Side-chain changes in a minibinder against an IclR-ED domain

The target is an IclR-ED domain-containing protein from a Chloroflexota bacterium, and the sequence here may be just one domain of it. Its site consists of an exposed beta strand, neighbouring loops and a largely nonpolar helical surface, with several arginines around the rim.

Target sequence: MPSPQVVRLFTVVGNRTPLHATGAGKALLANLPPARRDALLERLDLRGYTAHTIVDRGVLRRTLDEVREKGYALDDEEYDEGVRCVAVAVIAASGRDSANAAPVAALSISAPANRLSRQRCAELAPVLRRAAAELAEALRDQAGAPS

Starting minibinder, 74 residues: HEPGIEIPARTPKGTYLVRAFVLDEETGVARLLTRSDVRAMVGDSQWPRVVEIVRRLAAAVARTMIARDEADAQ

Structure prediction before any mutation:
Amino acid sequence: MPSPQVVRLFTVVGNRTPLHATGAGKALLANLPPARRDALLERLDLRGYTAHTIVDRGVLRRTLDEVREKGYALDDEEYDEGVRCVAVAVIAASGRDSANAAPVAALSISAPANRLSRQRCAELAPVLRRAAAELAEALRDQAGAPS
Amino acid sequence: HEPGIEIPARTPKGTYLVRAFVLDEETGVARLLTRSDVRAMVGDSQWPRVVEIVRRLAAAVARTMIARDEADAQ
Repeated sequence: MPSPQVVRLFTVVGNRTPLHATGAGKALLANLPPARRDALLERLDLRGYTAHTIVDRGVLRRTLDEVREKGYALDDEEYDEGVRCVAVAVIAASGRDSANAAPVAALSISAPANRLSRQRCAELAPVLRRAAAELAEALRDQAGAPS
Repeated sequence: HEPGIEIPARTPKGTYLVRAFVLDEETGVARLLTRSDVRAMVGDSQWPRVVEIVRRLAAAVARTMIARDEADAQ
């Protein structure tokens, strides 16, 4: 009967993570308009954080194409060894012209890799995509943007 | 409200974290959003809707992670 305890949903402003090595970063990159994605990708420092980090621009570009096609991104121990994440973009039109829309946010779920397999990430992706779509609708309703 | 997900951990990284990020295109990073950031983005009229979305997301994640343990073996 009592409301479930809120443990954690969002954390403090100012935390920054690399775009190429995180699920959220790859979800954001993959869903940029192509010209903006390519320009940004050319100037990113593809630092290796783990043995799994994608450090080759060609490989990253192909990975981003896959992310856009399947609708979710995976961080497969690429930022922290022992941690896996699944993320999806939140895409909502803003302003009066949505032809060149970029994602307004990304939602991610992260956990120890031994508790969050790749298969489990694929099962969670539609759950995240539904939440992202609903959040996008809330953003569109606030802004009064056509949808 | 409380739509977070935290599953009791047996390791330092046993907690599931649901987070939101924005692109900082100028600096080339993903920046973590707070509750206040999200509330400001959606506005007060939509905030209860967002709280409910997050609550349902947290519950669905918990169900998936708990009830499907044996499905991982397939």

All structures here are computed, and each substitution's effect is inferred from the modelled interface rather than measured.

At the start, the binder's second strand pairs with target Ala106, Ser108 and Ser110, and its third strand with target Asn15 and Thr17. Its first helix covers target Phe10 and Leu139, while its long second helix follows the target helix bearing Leu124, Ala131 and Leu135. Each round modifies the incumbent, the best design so far, and is compared with it. All substitutions are in the binder.

Round 1. Valine in place of Glu2 and tryptophan in place of Gly4 leave predicted affinity about the same. Both sit in the N-terminal loop. Position 2 has no stable partner before or after, and whereas glycine grazes target Arg8, tryptophan settles against nothing. The added nonpolar surface apparently goes unused, and the starting design remains the incumbent.

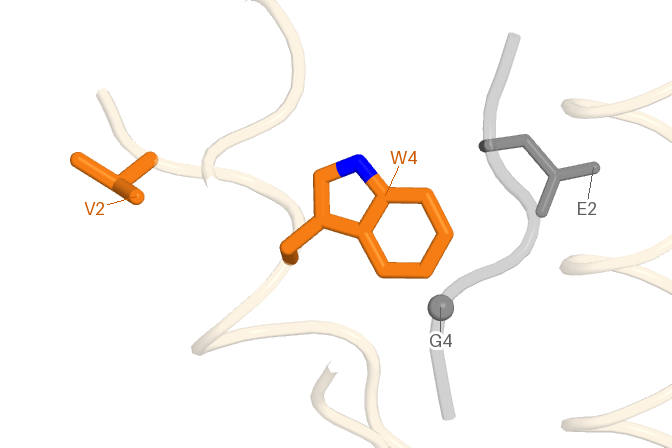
Tryptophan in place of Gly4 and valine in place of Glu2, with the old binder overlaid on the new pose; old side chains are gray, new ones orange and target residues blue, though none is near enough to appear here. Here and below, any dashes link polar atoms that lie close in one sampled model; a bond that most other predictions lack is treated as absent in the text.

Round 2. With aspartate in place of Glu2 and serine in place of Asp37, predicted affinity is lower, and the pair is dropped. Position 2 stays free, while the serine in the first helix brushes target Val13, where aspartate had no steady contact. A hydrogen bond from the backbone of binder Arg68 to target Arg120 disappears, but these small changes do not clearly explain the decline.

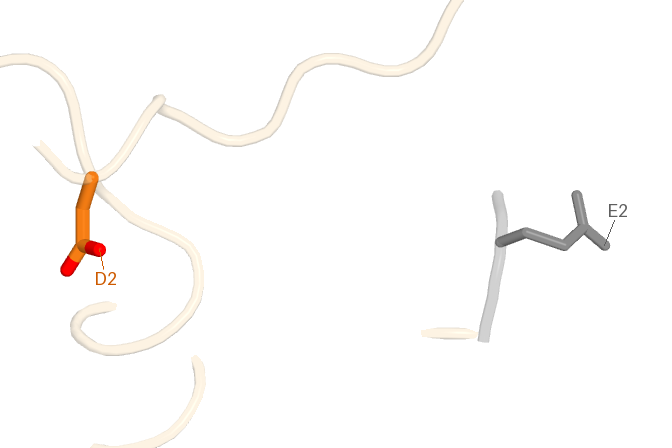
Aspartate in place of Glu2, with the old binder overlaid on the new pose and no target residue close enough to draw.

Round 3. Leucine in place of Phe21 lowers predicted affinity. Either residue, on the second strand, rests against target Ala24 and makes a backbone hydrogen bond with target Ala106. Binder Leu17 even gains contact with target Phe10. The broad aromatic ring probably fills the space better than a smaller, branched side chain, and Phe21 stays.

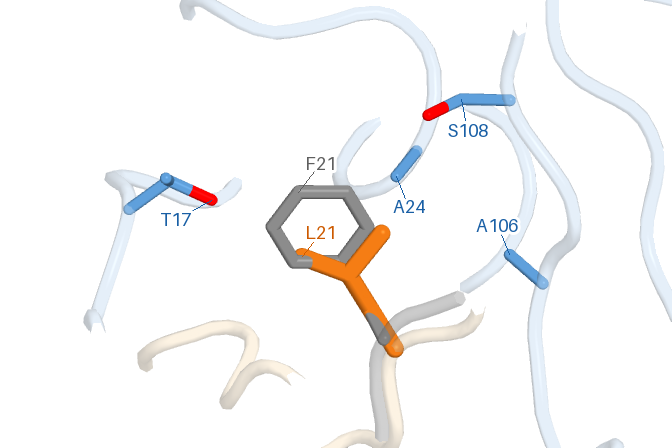
Leucine in place of Phe21, with target Thr17, Ala24, Ala106 and Ser108.

Round 4. Isoleucine in place of Glu2, together with phenylalanine in place of Val54, makes little difference to predicted affinity. The isoleucine reaches target Leu9. In the second helix, valine meets only target Leu9, whereas the ring also touches target Phe10 and Leu107. Farther along, however, binder Arg68 and Asp72 lose their salt bridges to target Glu123 and Arg120. Gains and losses may cancel, and neither substitution is kept.

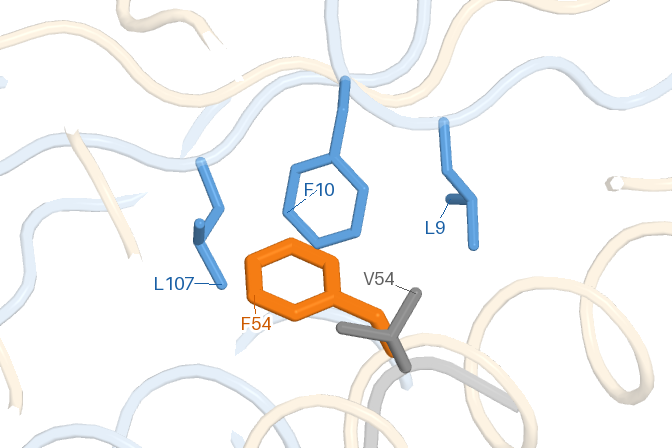
Phenylalanine in place of Val54, with target Leu9, Phe10 and Leu107.

Round 5. Serine goes in place of Gly14 and aspartate in place of Met41, and predicted affinity is far lower. The second-strand serine turns a glancing contact with target Arg115 into a hydrogen bond. In the first helix, though, aspartate gives up methionine's packing against target Leu139, and the binder shifts. Putting a charge at a nonpolar contact is the likelier cause, although the two changes are not tested separately. Both are discarded.

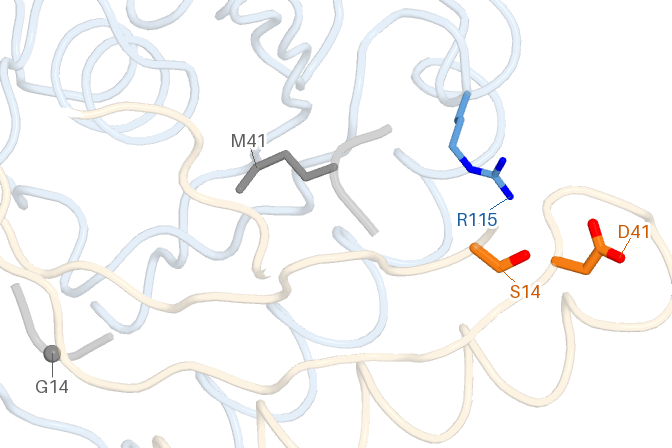
Serine in place of Gly14 and aspartate in place of Met41, with target Arg115 and the old binder overlaid on the new pose.

Round 6. Phenylalanine in place of Leu32 gives lower predicted affinity, so leucine stays. This third-strand position keeps both its backbone pairing and its packing with target Asn15, and only the distant bond from binder Arg68 to target Arg120 is lost. The ring may fit the target loop less comfortably, but the contacts do not establish that.

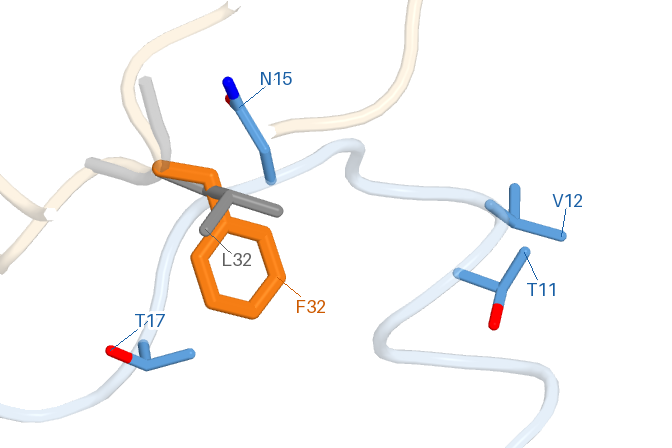
Phenylalanine in place of binder Leu32, with target Thr11, Val12, Asn15 and Thr17.

Round 7. With valine in place of Asp37 and histidine in place of Asp72, predicted affinity is essentially unchanged. Valine gives the first helix a nonpolar contact with target Val13, while histidine, late in the second helix, forfeits the salt bridge to target Arg120. This may be an even trade, and the incumbent stands.

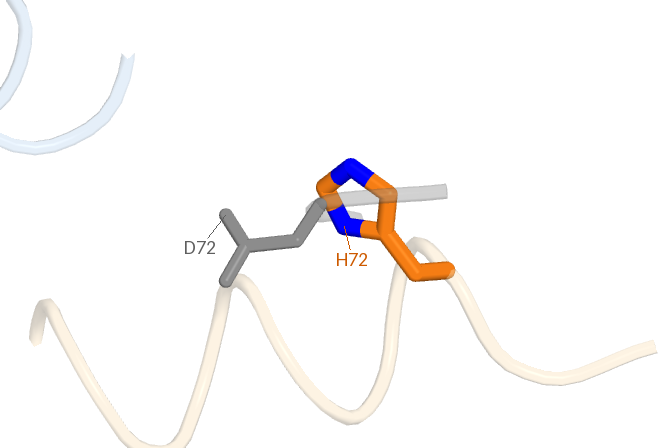
Histidine in place of Asp72, with the old binder overlaid on the new pose and no target residue within drawing range.

Round 8. Glutamine in place of Gly28 and histidine in place of Gln74 lower predicted affinity and are set aside. The terminal residue has no steady contact in either form. On the third strand, glutamine presses against target Leu40 and Leu44, which glycine only skims, but the backbones of binder Glu25 and Glu26 lose their hydrogen bonds to target Arg43. The added side chain may displace that adjoining loop.

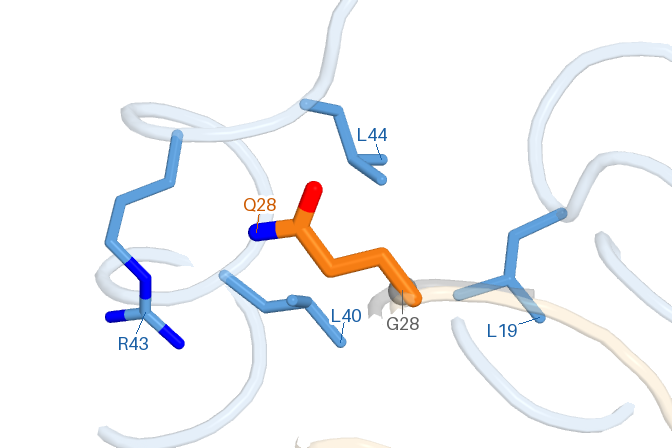
Glutamine in place of Gly28, with target Leu19, Leu40, Arg43 and Leu44.

Round 9. For phenylalanine in place of Thr34 with tyrosine in place of Arg68, predicted affinity is far lower. The loop threonine nestles against target Thr11, Val12 and Val13, and phenylalanine holds none of them. In the second helix, tyrosine loses arginine's contacts with target Arg120 and its salt bridge to target Glu123. The binder moves, bringing its Trp47 against those two residues instead. Either substitution could be responsible, and neither is retained.

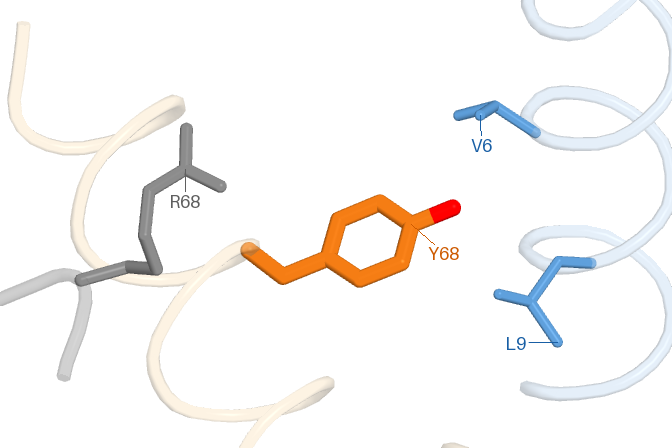
Tyrosine in place of Arg68, with target Val6 and Leu9 and the old binder overlaid on the new pose.

Round 10. Methionine in place of Phe21 results in lower predicted affinity. It preserves the contacts with target Ala24 and Ala106 and also reaches target Thr17. Since both leucine and methionine fall short, hydrophobicity alone seems insufficient here, and the ring's size or rigidity probably matters. The incumbent keeps its phenylalanine.

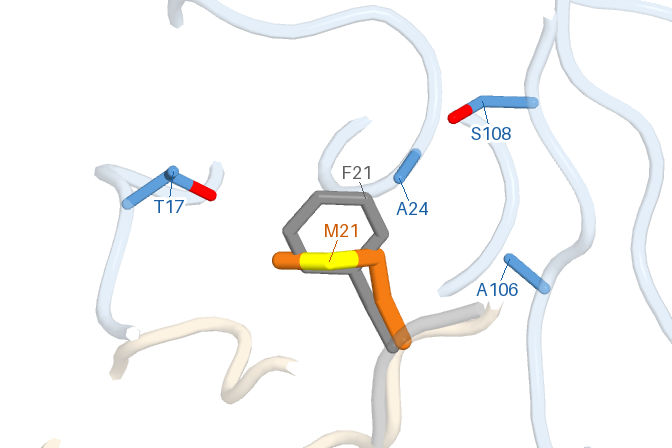
Methionine in place of Phe21, with target Thr17, Ala24, Ala106 and Ser108.

Round 11. Glutamine in place of Val18 and tryptophan in place of Glu25 leave predicted affinity roughly level. The second-strand glutamine lies against target Ile109, which valine only grazes. In the loop, tryptophan exchanges the salt bridge with target Arg36 for packing against that arginine and target Leu40, keeping the backbone bond to target Arg43. The pose shifts, and the new packing plausibly offsets the lost charge pair. Neither change is carried forward.

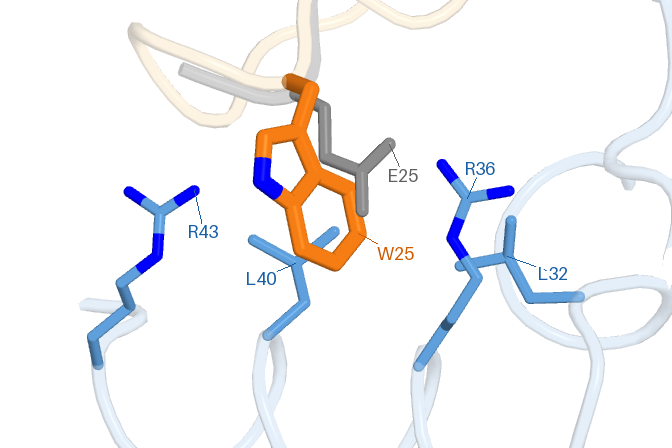
Tryptophan in place of Glu25, with target Leu32, Arg36, Leu40 and Arg43.

Round 12. Arginine in place of Leu17 has no appreciable effect on predicted affinity and is not adopted. This second-strand residue holds target Ser110 through the backbone, which either side chain allows. The bond from binder Arg68 to target Arg120 vanishes here without evident cost, suggesting that it contributes little.

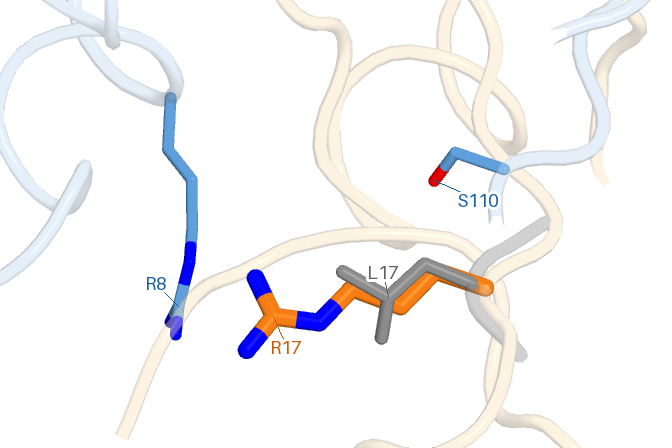
Arginine in place of Leu17, with target Arg8 and Ser110.

Round 13. With lysine in place of Gly14, predicted affinity holds about steady, and the incumbent is unchanged. A faint contact with target Arg115 gives way to an equally faint one with target Gln5, so the new charge finds no firm partner. Elsewhere, binder Met65 gains packing against target Arg115, while binder Asp72 loses its salt bridge.

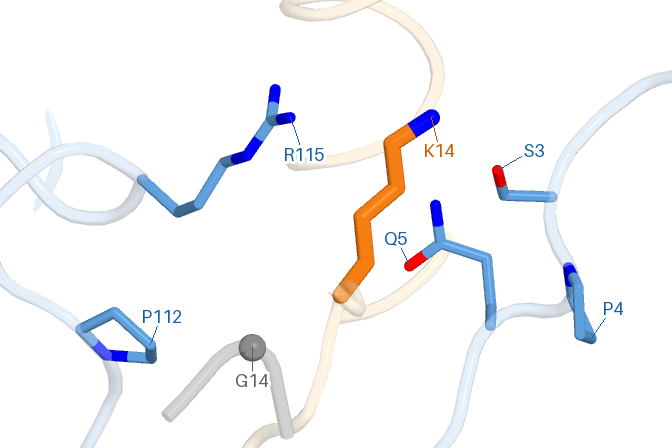
Lysine in place of Gly14, with target Ser3, Pro4, Gln5, Pro112 and Arg115.

Round 14. Valine in place of Glu25 brings predicted affinity down and is rejected. The salt bridge to target Arg36 goes, as do the backbone bonds from binder positions 25 and 26 to target Arg43. Unlike the tryptophan of round 11, valine seems too short to offer much packing in return.

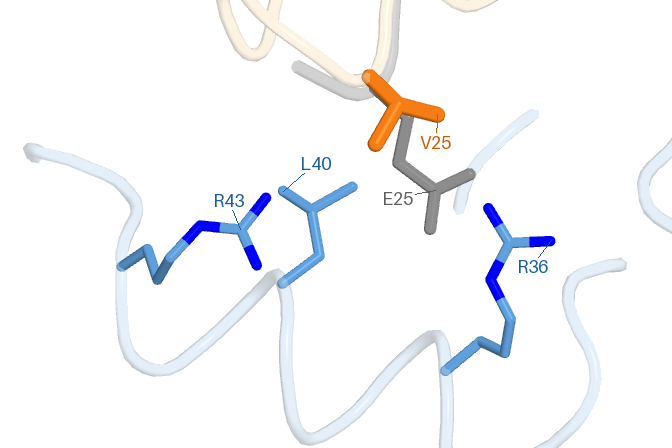
Valine in place of Glu25, with target Arg36, Leu40 and Arg43.

Round 15. Glutamine in place of Ile5 accompanies proline in place of Leu23, and predicted affinity is lower. Loop position 5 loses its backbone pairing with target Arg8. On the second strand, leucine sits among target Leu19, Leu28 and Leu32, whereas proline retains only Leu28. Neighbouring binder residues gain contacts, apparently too little to compensate. The thinner hydrophobic cluster and the lost pairing could both contribute, and the pair is dropped.

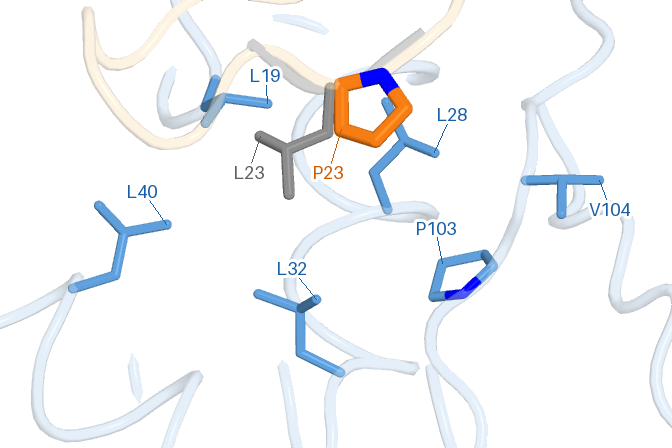
Proline in place of Leu23, with target residues including Leu19, Leu28, Leu32 and Leu40.

Round 16. With arginine in place of Pro8, predicted affinity is higher, and this design becomes the incumbent. Neither residue, on the binder's first strand, makes a lasting target contact. Binder Tyr16 gains packing against target Ile109, while the backbone bond from binder Arg68 is lost. Replacing proline restores a backbone NH and may let the sheet settle better, but no direct contact explains the gain.

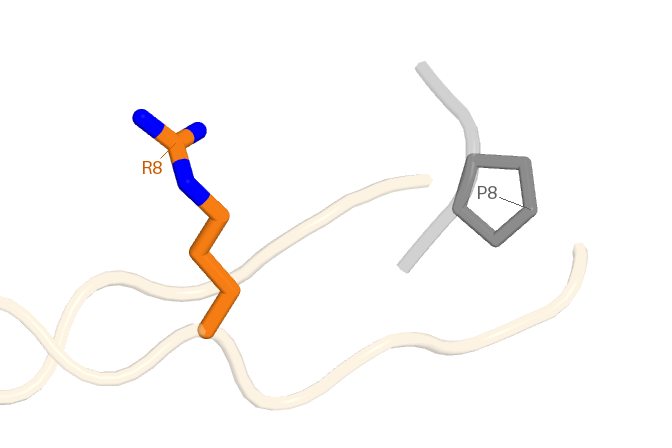
Arginine in place of Pro8, with the old binder overlaid on the new pose and no target residue near enough to show.

Round 17. Aspartate in place of Thr27 and isoleucine in place of Leu33 raise predicted affinity, and both join binder Arg8 in the incumbent. Where the loop threonine has no steady partner, aspartate forms a salt bridge with target Arg16. Loop position 33 merely loses a light touch on target Ala105. Elsewhere, binder Arg19 gains a hydrogen bond to target Ser110 and binder Val38 meets target Leu139, though binder Asp69 loses a salt bridge to target Arg120. The new charge pair is an appealing explanation, but its effect cannot be separated from the isoleucine's.

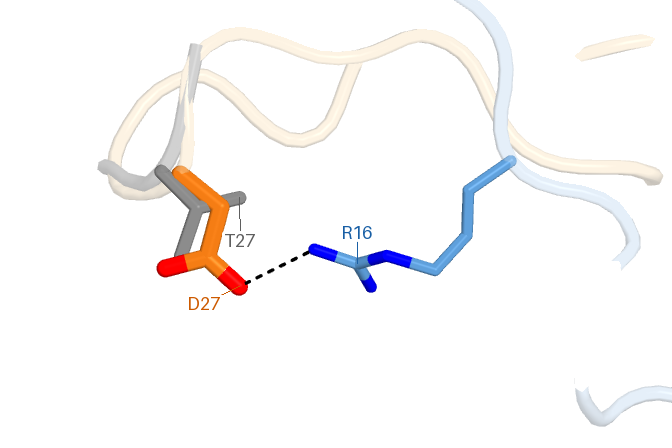
Aspartate in place of Thr27, with target Arg16.

The best design overall carries arginine in place of Pro8, aspartate in place of Thr27 and isoleucine in place of Leu33. Its predicted affinity is far higher than that of the starting design, and its interface is modelled with confidence.

Final sequence: HEPGIEIRARTPKGTYLVRAFVLDEEDGVARLITRSDVRAMVGDSQWPRVVEIVRRLAAAVARTMIARDEADAQ

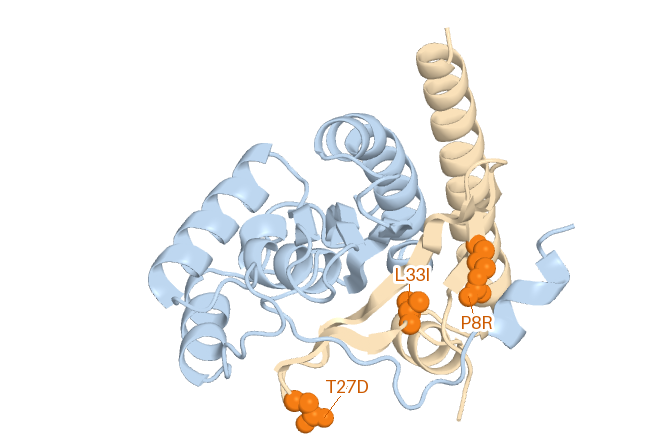
The whole final complex, with the target pale blue, the binder pale orange and the side chains that differ from the start as orange spheres.

Against this target, the predictions favor a binder that pairs its backbone through positions 17, 19, 21, 30 and 32 and surrounds that pairing with well-fitted nonpolar side chains. On the binder's sheet, they prefer phenylalanine to leucine or methionine at 21, leucine to phenylalanine at 32, and arginine to proline at 8, away from the interface. Paired substitutions suggest, less firmly, keeping binder Leu23 in the target's leucine cluster and binder Met41 against target Leu139. Binder Tyr16 and the helical face of Val50, Ile53, Leu57, Val61 and Met65 supply further packing, although none of these is varied.

At the rim, the predictions favor an acidic binder loop, with Glu25 facing target Arg36, Asp27 facing target Arg16, and the backbone free to bond to target Arg43. Tryptophan appears tolerable at 25, whereas valine is disfavored. The combinations most worth avoiding are those that strip away existing packing and move the binder, here one containing aspartate at 41 and one placing aromatic rings at 34 and 68. Proline at 23 and a larger residue at 28 also warrant caution, since the contacts gained in those designs come at the expense of established ones.